Fitting an antibody to a Xenorhabdus DUF2622 protein

This site on a DUF2622 domain-containing protein from Xenorhabdus poses a mixed chemical problem. Its strands, loops and helices put aromatic rings beside charged and polar groups, so an antibody must cover greasy surface without stranding hydrogen-bond partners.

Target: MASYLIRVELYGTGSDGYEKLHKRMTANQFSQSIRFPNGKWHRLPSGTYIGSSSMESIELAEKIRSMATPFSNKDPSIFVCTYSNWSASLYPEKQHTESGSGE

Starting antibody Fv: VH: QVQLVQSGAEVKKPGASVKVSCKASGYTEPNDFSVWVRQAPGQGLEWMGDLYVNEGSAFYSENFKGRVTMTRDTSTSTVYMELSSLRSEDTAVYYCARLQASMRAITHWGQGTLVTVSS VL: DIQMTQSPSSLSASVGDRVTITCQASQDIEDYLSWYQQKPGKAPKLLIYYADILADGVPSRFSGSGSGQDYTLTISSLQPEDFATYYCLQGASPDLTFGQGTKLEIK

A model of the two together, with the target as the first chain:
Amino acid sequence: MASYLIRVELYGTGSDGYEKLHKRMTANQFSQSIRFPNGKWHRLPSGTYIGSSSMESIELAEKIRSMATPFSNKDPSIFVCTYSNWSASLYPEKQHTESGSGE
Amino acid sequence: QVQLVQSGAEVKKPGASVKVSCKASGYTEPNDFSVWVRQAPGQGLEWMGDLYVNEGSAFYSENFKGRVTMTRDTSTSTVYMELSSLRSEDTAVYYCARLQASMRAITHWGQGTLVTVSS
Amino acid sequence: DIQMTQSPSSLSASVGDRVTITCQASQDIEDYLSWYQQKPGKAPKLLIYYADILADGVPSRFSGSGSGQDYTLTISSLQPEDFATYYCLQGASPDLTFGQGTKLEIK
């Protein structure tokens, strides 16, 4: 079991292709968001995902390629690496405003 | 997968404090949050707050009005929840749990710790 | 806070029945909803996350559906081990909110 960061670049598609990719990645326990230490969720860069898997990185990369290929006009670019520490500068997700928290 | 083992049941008097421990073993993610949830007898689940395990940063439910403190000891892989100024309505089973960002859900739960506050 | 309203509060059913339980959020939670089963004296167990994804080891008779503010847990053919209390949880905001629970009892 290892923690992975996955970057996928799709070619010749709009937001619809990335939306379909996101659904497939979520079904495989990979998230497009990360939770900052203050509990707020932030969006990873486009086509970027985090998650855990018992697969080796080479097997995982092939699986992600197969999942992403239908959404790309040419072979998608796939990068898979393990991570153990992280730092980020990211935009927060859509804000959920209640009780005057204003965002 | 992570396993969470909590400290044993406690009996307290009103006005006292209780500190429940939660020891983790097994695999944990770098973006890992300890979650604390309580359940009064015959009642539903109530979220108390979260601790970011890697840095020890915590944030709490307004319902506990500054009575709750969550801390960690990285050398023992243990997280603590302390609830002060106990009242009889604080009688509950207290669960530690882990929220996984990849699933955006609580995936692992401790066995629970019964805290009884008797007048 | 995001309010979660779960229906019904209790339900009686027989083995083999199809059962549905609903949760309504006070605002769009973008499918960040999970379902839990809890048996007496035990910690809750994750059944479904991201509204409709079955957790590992959970029987396929469990399913989730919905979007936006309205979500449903379905058990297609009840088994004896399914009599328990069920909770939904929204994970959209930093402050987590459970539904009040649905107790599923044998008829």

All structures and outcomes here are computed, not measured. H: and L: mark heavy- and light-chain residues, numbered sequentially along each chain; unprefixed residues are the target's. Each round is compared with the working design, the best so far.

Q: L:Tyr32 grazes Arg43 and Glu93, while L:Pro94 rests on Gly39 and Lys40, its backbone hydrogen-bonded to Arg35. Does L:Tyr32Arg/L:Pro94Leu change the predicted hold?

A: Yes, it weakens greatly. L:Arg32 pairs with Glu93 but sits near the like-charged Arg43, and L:Leu94 keeps only Gly39. Repulsion or the lost backbone bond could be responsible.

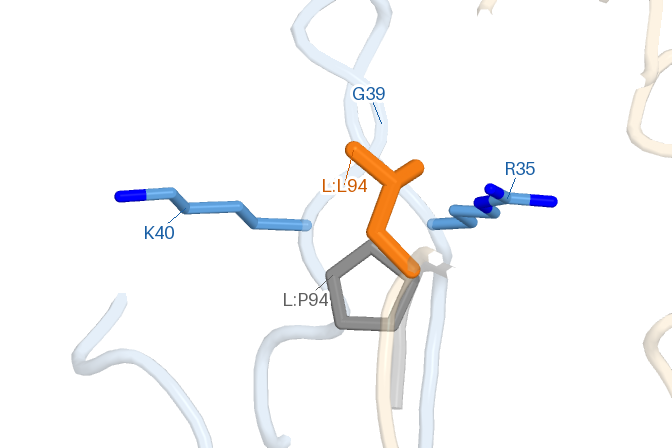
L:Pro94Leu beside Arg35, Gly39 and Lys40, with the old side chain gray, the new one orange and target residues blue. Throughout, dashed lines are the polar contacts of just the one model drawn; the discussion ignores those that don't recur across predictions.

Q: H:Glu29 hydrogen-bonds to Ser52, and H:Tyr52 touches Pro37 and bonds to Trp86. Would skipping H:Glu29Pro/H:Tyr52His mean missing a better binder?

A: No, predicted binding is about the same. Neither new residue makes steady contact, though a new bond from H:Arg104 to Ser33 may compensate.

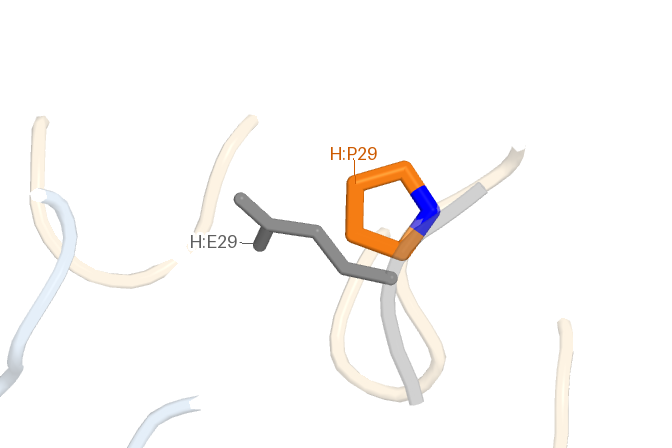
H:Glu29Pro, with the old binder laid onto the new pose and no target residue near enough to draw.

Q: H:Pro30 nestles against Ser3, Tyr83 and Ser84, while H:Ser102 skims Gln29, Gly51 and their neighbours. Does H:Pro30Asn/H:Ser102Gln gain or lose affinity?

A: It loses predicted affinity. H:Gln102 leans on Gln29, but H:Asn30 only brushes the proline's partners, suggesting that the compact ring fits them better.

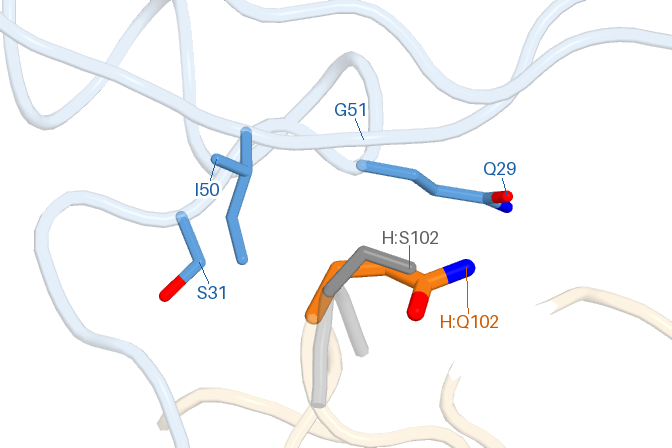
H:Ser102Gln with Gln29, Ser31, Ile50 and Gly51.

Q: H:Ser102 makes only glancing contacts, and L:Pro94 meets Arg35, Gly39 and Lys40. What follows from H:Ser102Asp/L:Pro94Ile?

A: Sharply reduced binding, in the model. H:Asp102 lies against Gly51 without a salt bridge. L:Ile94 retains Gly39 and Lys40 but, like leucine, loses the Arg35 bond. Bulk here may displace the backbone, though the aspartate could also hurt.

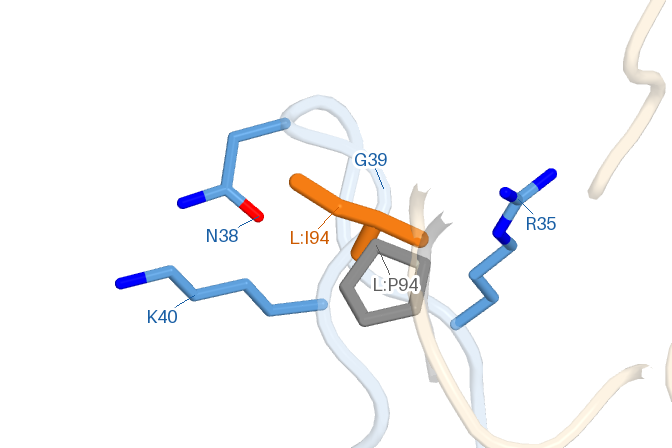
L:Pro94Ile with Arg35, Asn38, Gly39 and Lys40.

Q: H:Phe33 covers Arg35 and Pro37, and L:Ala92 touches His96. Which way does binding move with H:Phe33Leu/L:Ala92Pro?

A: Downward, by prediction. H:Leu33 keeps only Arg35, L:Pro92 leaves His96 and just grazes Trp41, and H:Phe59 loses Gly39. Thinner packing may be the cause, with either swap contributing.

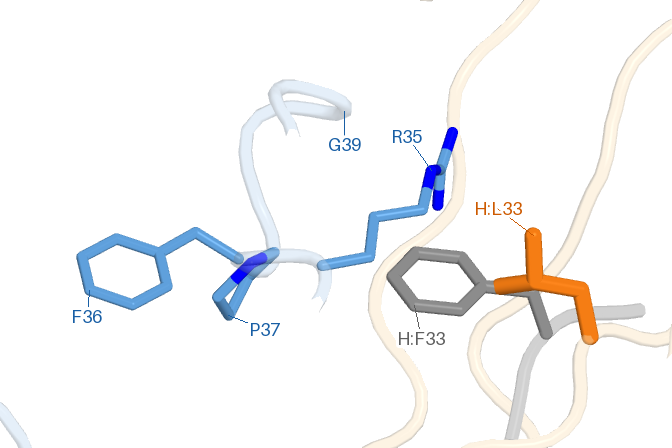
H:Phe33Leu with Arg35, Phe36, Pro37 and Gly39.

Q: L:Ala92 sits against His96. Would binding be better or worse after L:Ala92Lys?

A: Neither; it is expected to be similar. The lysine trades His96 for a hydrogen bond to the Lys94 backbone, apparently an even exchange.

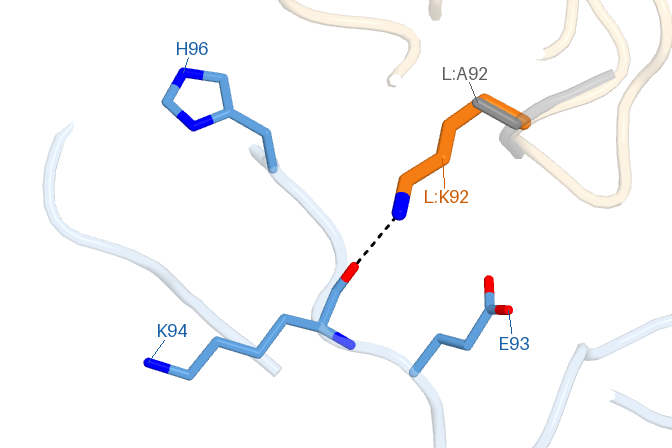
L:Ala92Lys with Glu93, Lys94 and His96.

Q: H:Asn31 contacts Ile34, while L:Tyr50 bonds to His22 and rests on Thr26. Does H:Asn31Thr/L:Tyr50Trp hold the target any differently?

A: Not really, the model suggests. H:Thr31 adds Trp86, and L:Trp50 keeps Thr26 but gives up His22. With new bonds from H:Tyr27 and L:Tyr49, gains and losses may cancel. The starting antibody remains the working design.

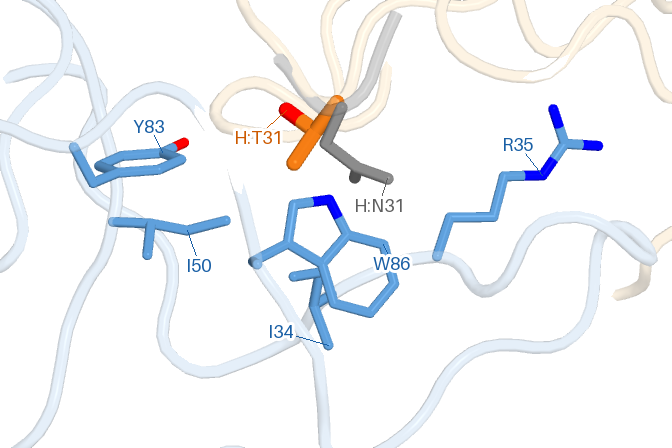
H:Asn31Thr with Ile34, Arg35, Tyr83 and Trp86.

Q: L:Tyr32 brushes Arg43 and Glu93, and L:Pro94 engages Arg35, Gly39 and Lys40. Would skipping L:Tyr32Asn/L:Pro94Ser mean missing a better binder?

A: Yes, it is predicted to bind better, and both swaps enter the working design. L:Asn32 has no steady contact, while L:Ser94 preserves all the proline's. The L:Gly91 backbone now bonds to Trp41, and H:Tyr27 to Ser52. Smaller residues may let the loops settle, though neither swap can be credited alone.

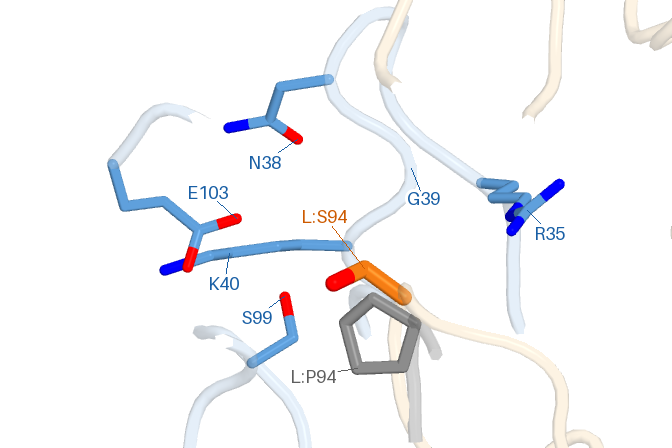
L:Pro94Ser with Arg35, Asn38, Gly39 and Lys40.

Q: L:Gly91 bonds to Trp41 through its backbone. Does L:Gly91Leu gain or lose affinity?

A: It gains predicted affinity and is carried forward. The bond persists with no new contact, so the contacts leave the gain unexplained. Replacing flexible glycine may steady the loop.

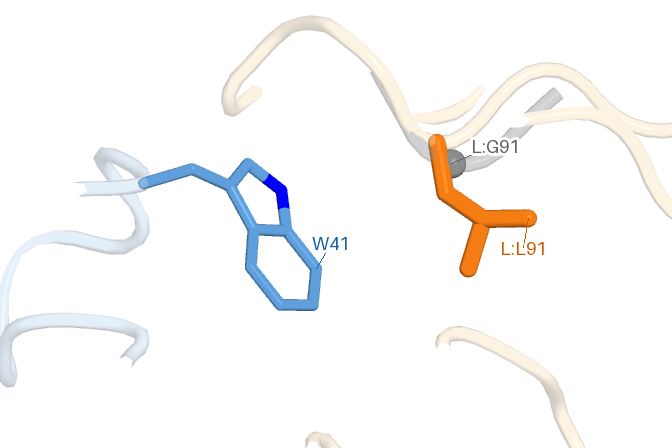
L:Gly91Leu beside Trp41.

Q: H:Phe33 lies across Arg35 and Pro37. What follows from H:Phe33Asp?

A: Reduced binding is predicted. The aspartate forms a salt bridge with Arg35, but Pro37 contact goes, as it did with leucine, and H:Asn31 loses Arg35. A broad ring seems worth more than another charge beside an arginine already paired with H:Asp50.

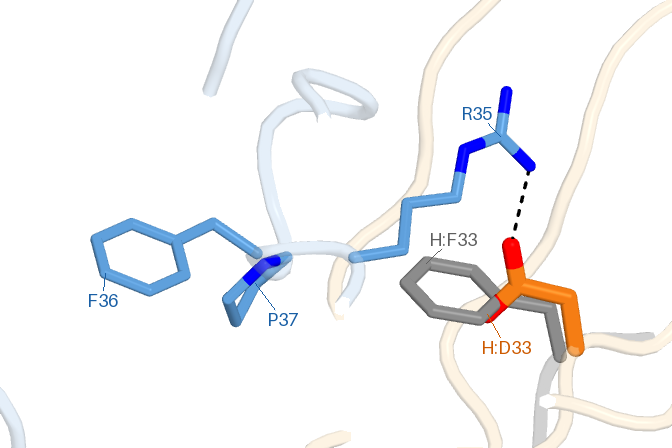
H:Phe33Asp with Arg35, Phe36 and Pro37.

Q: H:Ala101 touches Trp41. Which way does binding move with H:Ala101Lys?

A: Computed binding moves downward. The lysine reaches Ile34, Arg35, Trp41 and Ile50, but H:Tyr27 loses Ala2 and its bonds to Ser3. A long, positive side chain among greasy groups and an arginine probably shifts the fit.

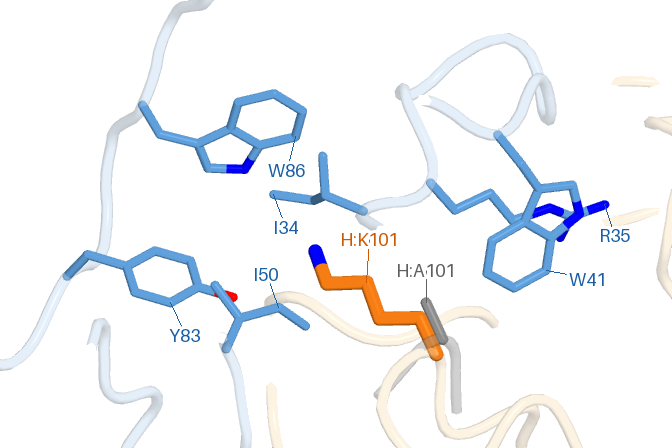
H:Ala101Lys with Ile34, Arg35, Trp41 and Ile50.

Q: H:Ser57 now only grazes Pro37, and L:Ile53 rests on Thr26. Would binding be better or worse after H:Ser57Glu/L:Ile53Asn?

A: Better, by prediction, so both join the working design. H:Glu57 presses on Pro37 and L:Asn53 on Ala27. L:Tyr49 bonds to the backbone of Thr26 and Ala27, and L:Asp52 pairs with Lys23. A closer polar fit along this helix may explain the joint gain.

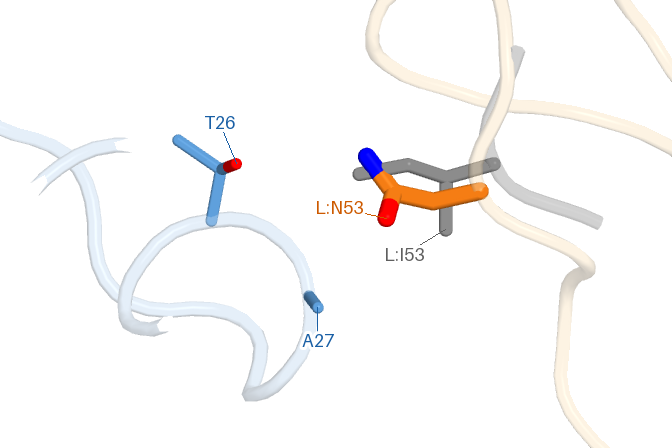
L:Ile53Asn with Thr26 and Ala27.

Q: H:Tyr27 spans Met1, Ala2 and Ser52 and bonds to Ser3, while L:Asn53 touches Ala27. Does H:Tyr27Thr/L:Asn53Thr change the hold?

A: Yes, the modelled hold weakens. L:Thr53 still meets Ala27, but H:Thr27 retains only Met1. Losing the tyrosine's reach is the likelier cause.

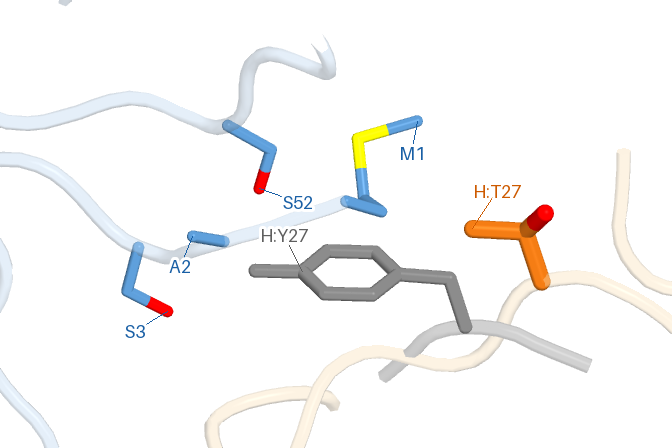
H:Tyr27Thr with Met1, Ala2, Ser3 and Ser52.

Q: H:Met103 leans on Gln29, and L:Leu96 skims Arg35. Would skipping H:Met103Leu/L:Leu96Trp mean missing a better binder?

A: No, predicted binding declines. H:Leu103 keeps Gln29 and L:Trp96 settles against Arg35, yet L:Tyr50 loses a bond to Ser31, L:Asn53 leaves Ala27, and L:Asp95 nears the like-charged Glu98. The swaps may unsettle their surroundings.

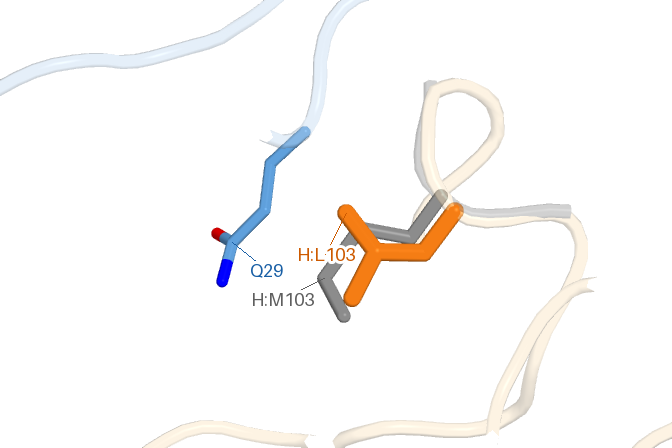
H:Met103Leu beside Gln29.

Q: H:Ala101 contacts Trp41, while L:Asp95 has no steady partner. Does H:Ala101Thr/L:Asp95Ile gain or lose affinity?

A: Neither; predicted affinity is roughly conserved, and the working design stands. H:Thr101 keeps Trp41 and adds Arg35, while L:Ile95 makes no steady contact. Short, neutral threonine seems to fit where lysine does not.

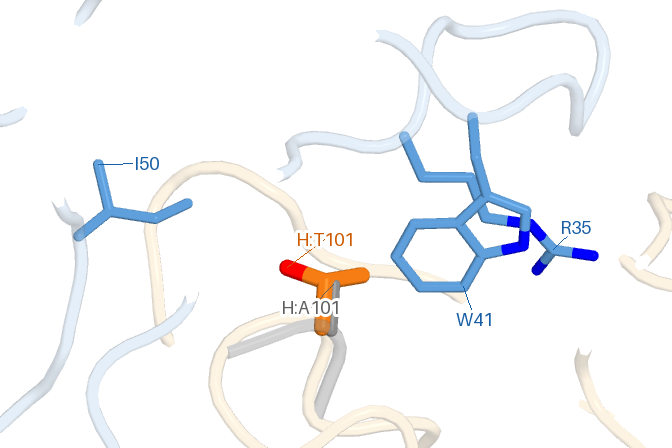
H:Ala101Thr with Arg35, Trp41 and Ile50.

Q: H:Glu55 brushes Pro37, and H:Arg104 lies on Trp41 while pairing with Glu93. What follows from H:Glu55Trp/H:Arg104Trp?

A: Reduced binding, in the model. H:Trp55 covers Pro37, and H:Trp104 touches Ser33 and Trp41 and bonds to Ser31. However, the salt bridge disappears and Glu93 faces the like-charged L:Glu30. Added aromatic surface may not repay the lost charge pairing.

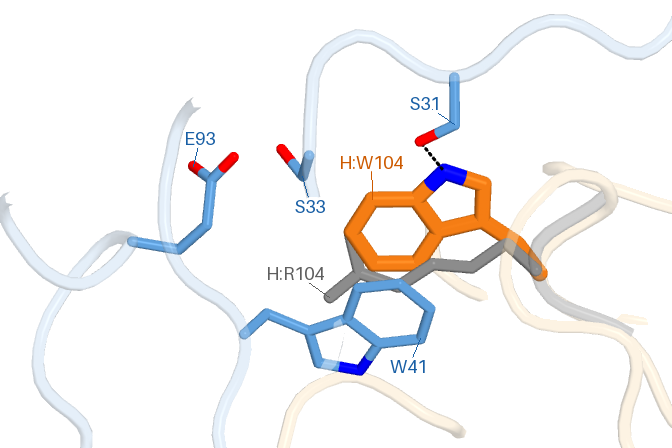
H:Arg104Trp with Ser31, Ser33, Trp41 and Glu93.

The best design carries H:Ser57Glu/L:Tyr32Asn/L:Ile53Asn/L:Gly91Leu/L:Pro94Ser. It is predicted to bind far better than the start, with a confidently modelled interface.

Final antibody Fv: VH: QVQLVQSGAEVKKPGASVKVSCKASGYTEPNDFSVWVRQAPGQGLEWMGDLYVNEGEAFYSENFKGRVTMTRDTSTSTVYMELSSLRSEDTAVYYCARLQASMRAITHWGQGTLVTVSS VL: DIQMTQSPSSLSASVGDRVTITCQASQDIEDNLSWYQQKPGKAPKLLIYYADNLADGVPSRFSGSGSGQDYTLTISSLQPEDFATYYCLQLASSDLTFGQGTKLEIK

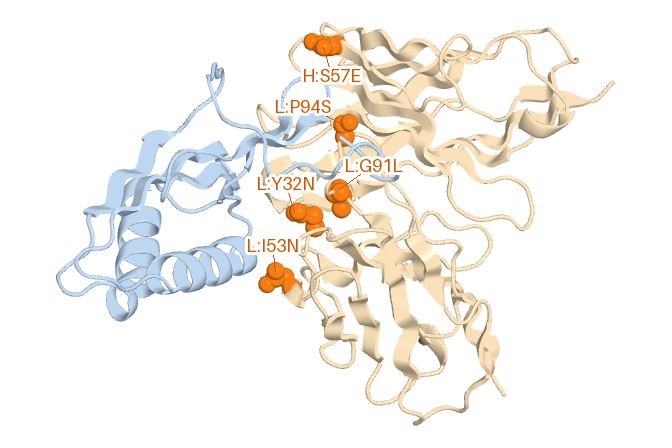
The final complex, with the target pale blue, the binder pale orange and the changed side chains as orange spheres.

So what does this target want? The predictions favor a close fit around the stretch from Arg35 to Trp41. Arg35 takes a negative partner at H:Asp50, an aromatic ring at H:Phe33 and a backbone bond from a compact residue at L:94. Trp41 takes backbone bonds from L:Leu91 and L:Ser93, and in the final model is flanked by L:Leu91, H:Leu99, a small neutral residue at H:101 and H:Arg104, whose charge suits Glu93.

At the edges, the predictions favor tyrosine at H:27 and proline at H:30 around Ser3, and polar partners from L:Tyr49, L:Asp52 and L:Asn53 along the helix from Lys23 to Ala27. They argue against leucine or isoleucine at L:94, lysine at H:101 and giving up the ring at H:33, though the evidence at L:94 comes from paired swaps. An added contact or salt bridge is not enough when it costs the neighbouring fit.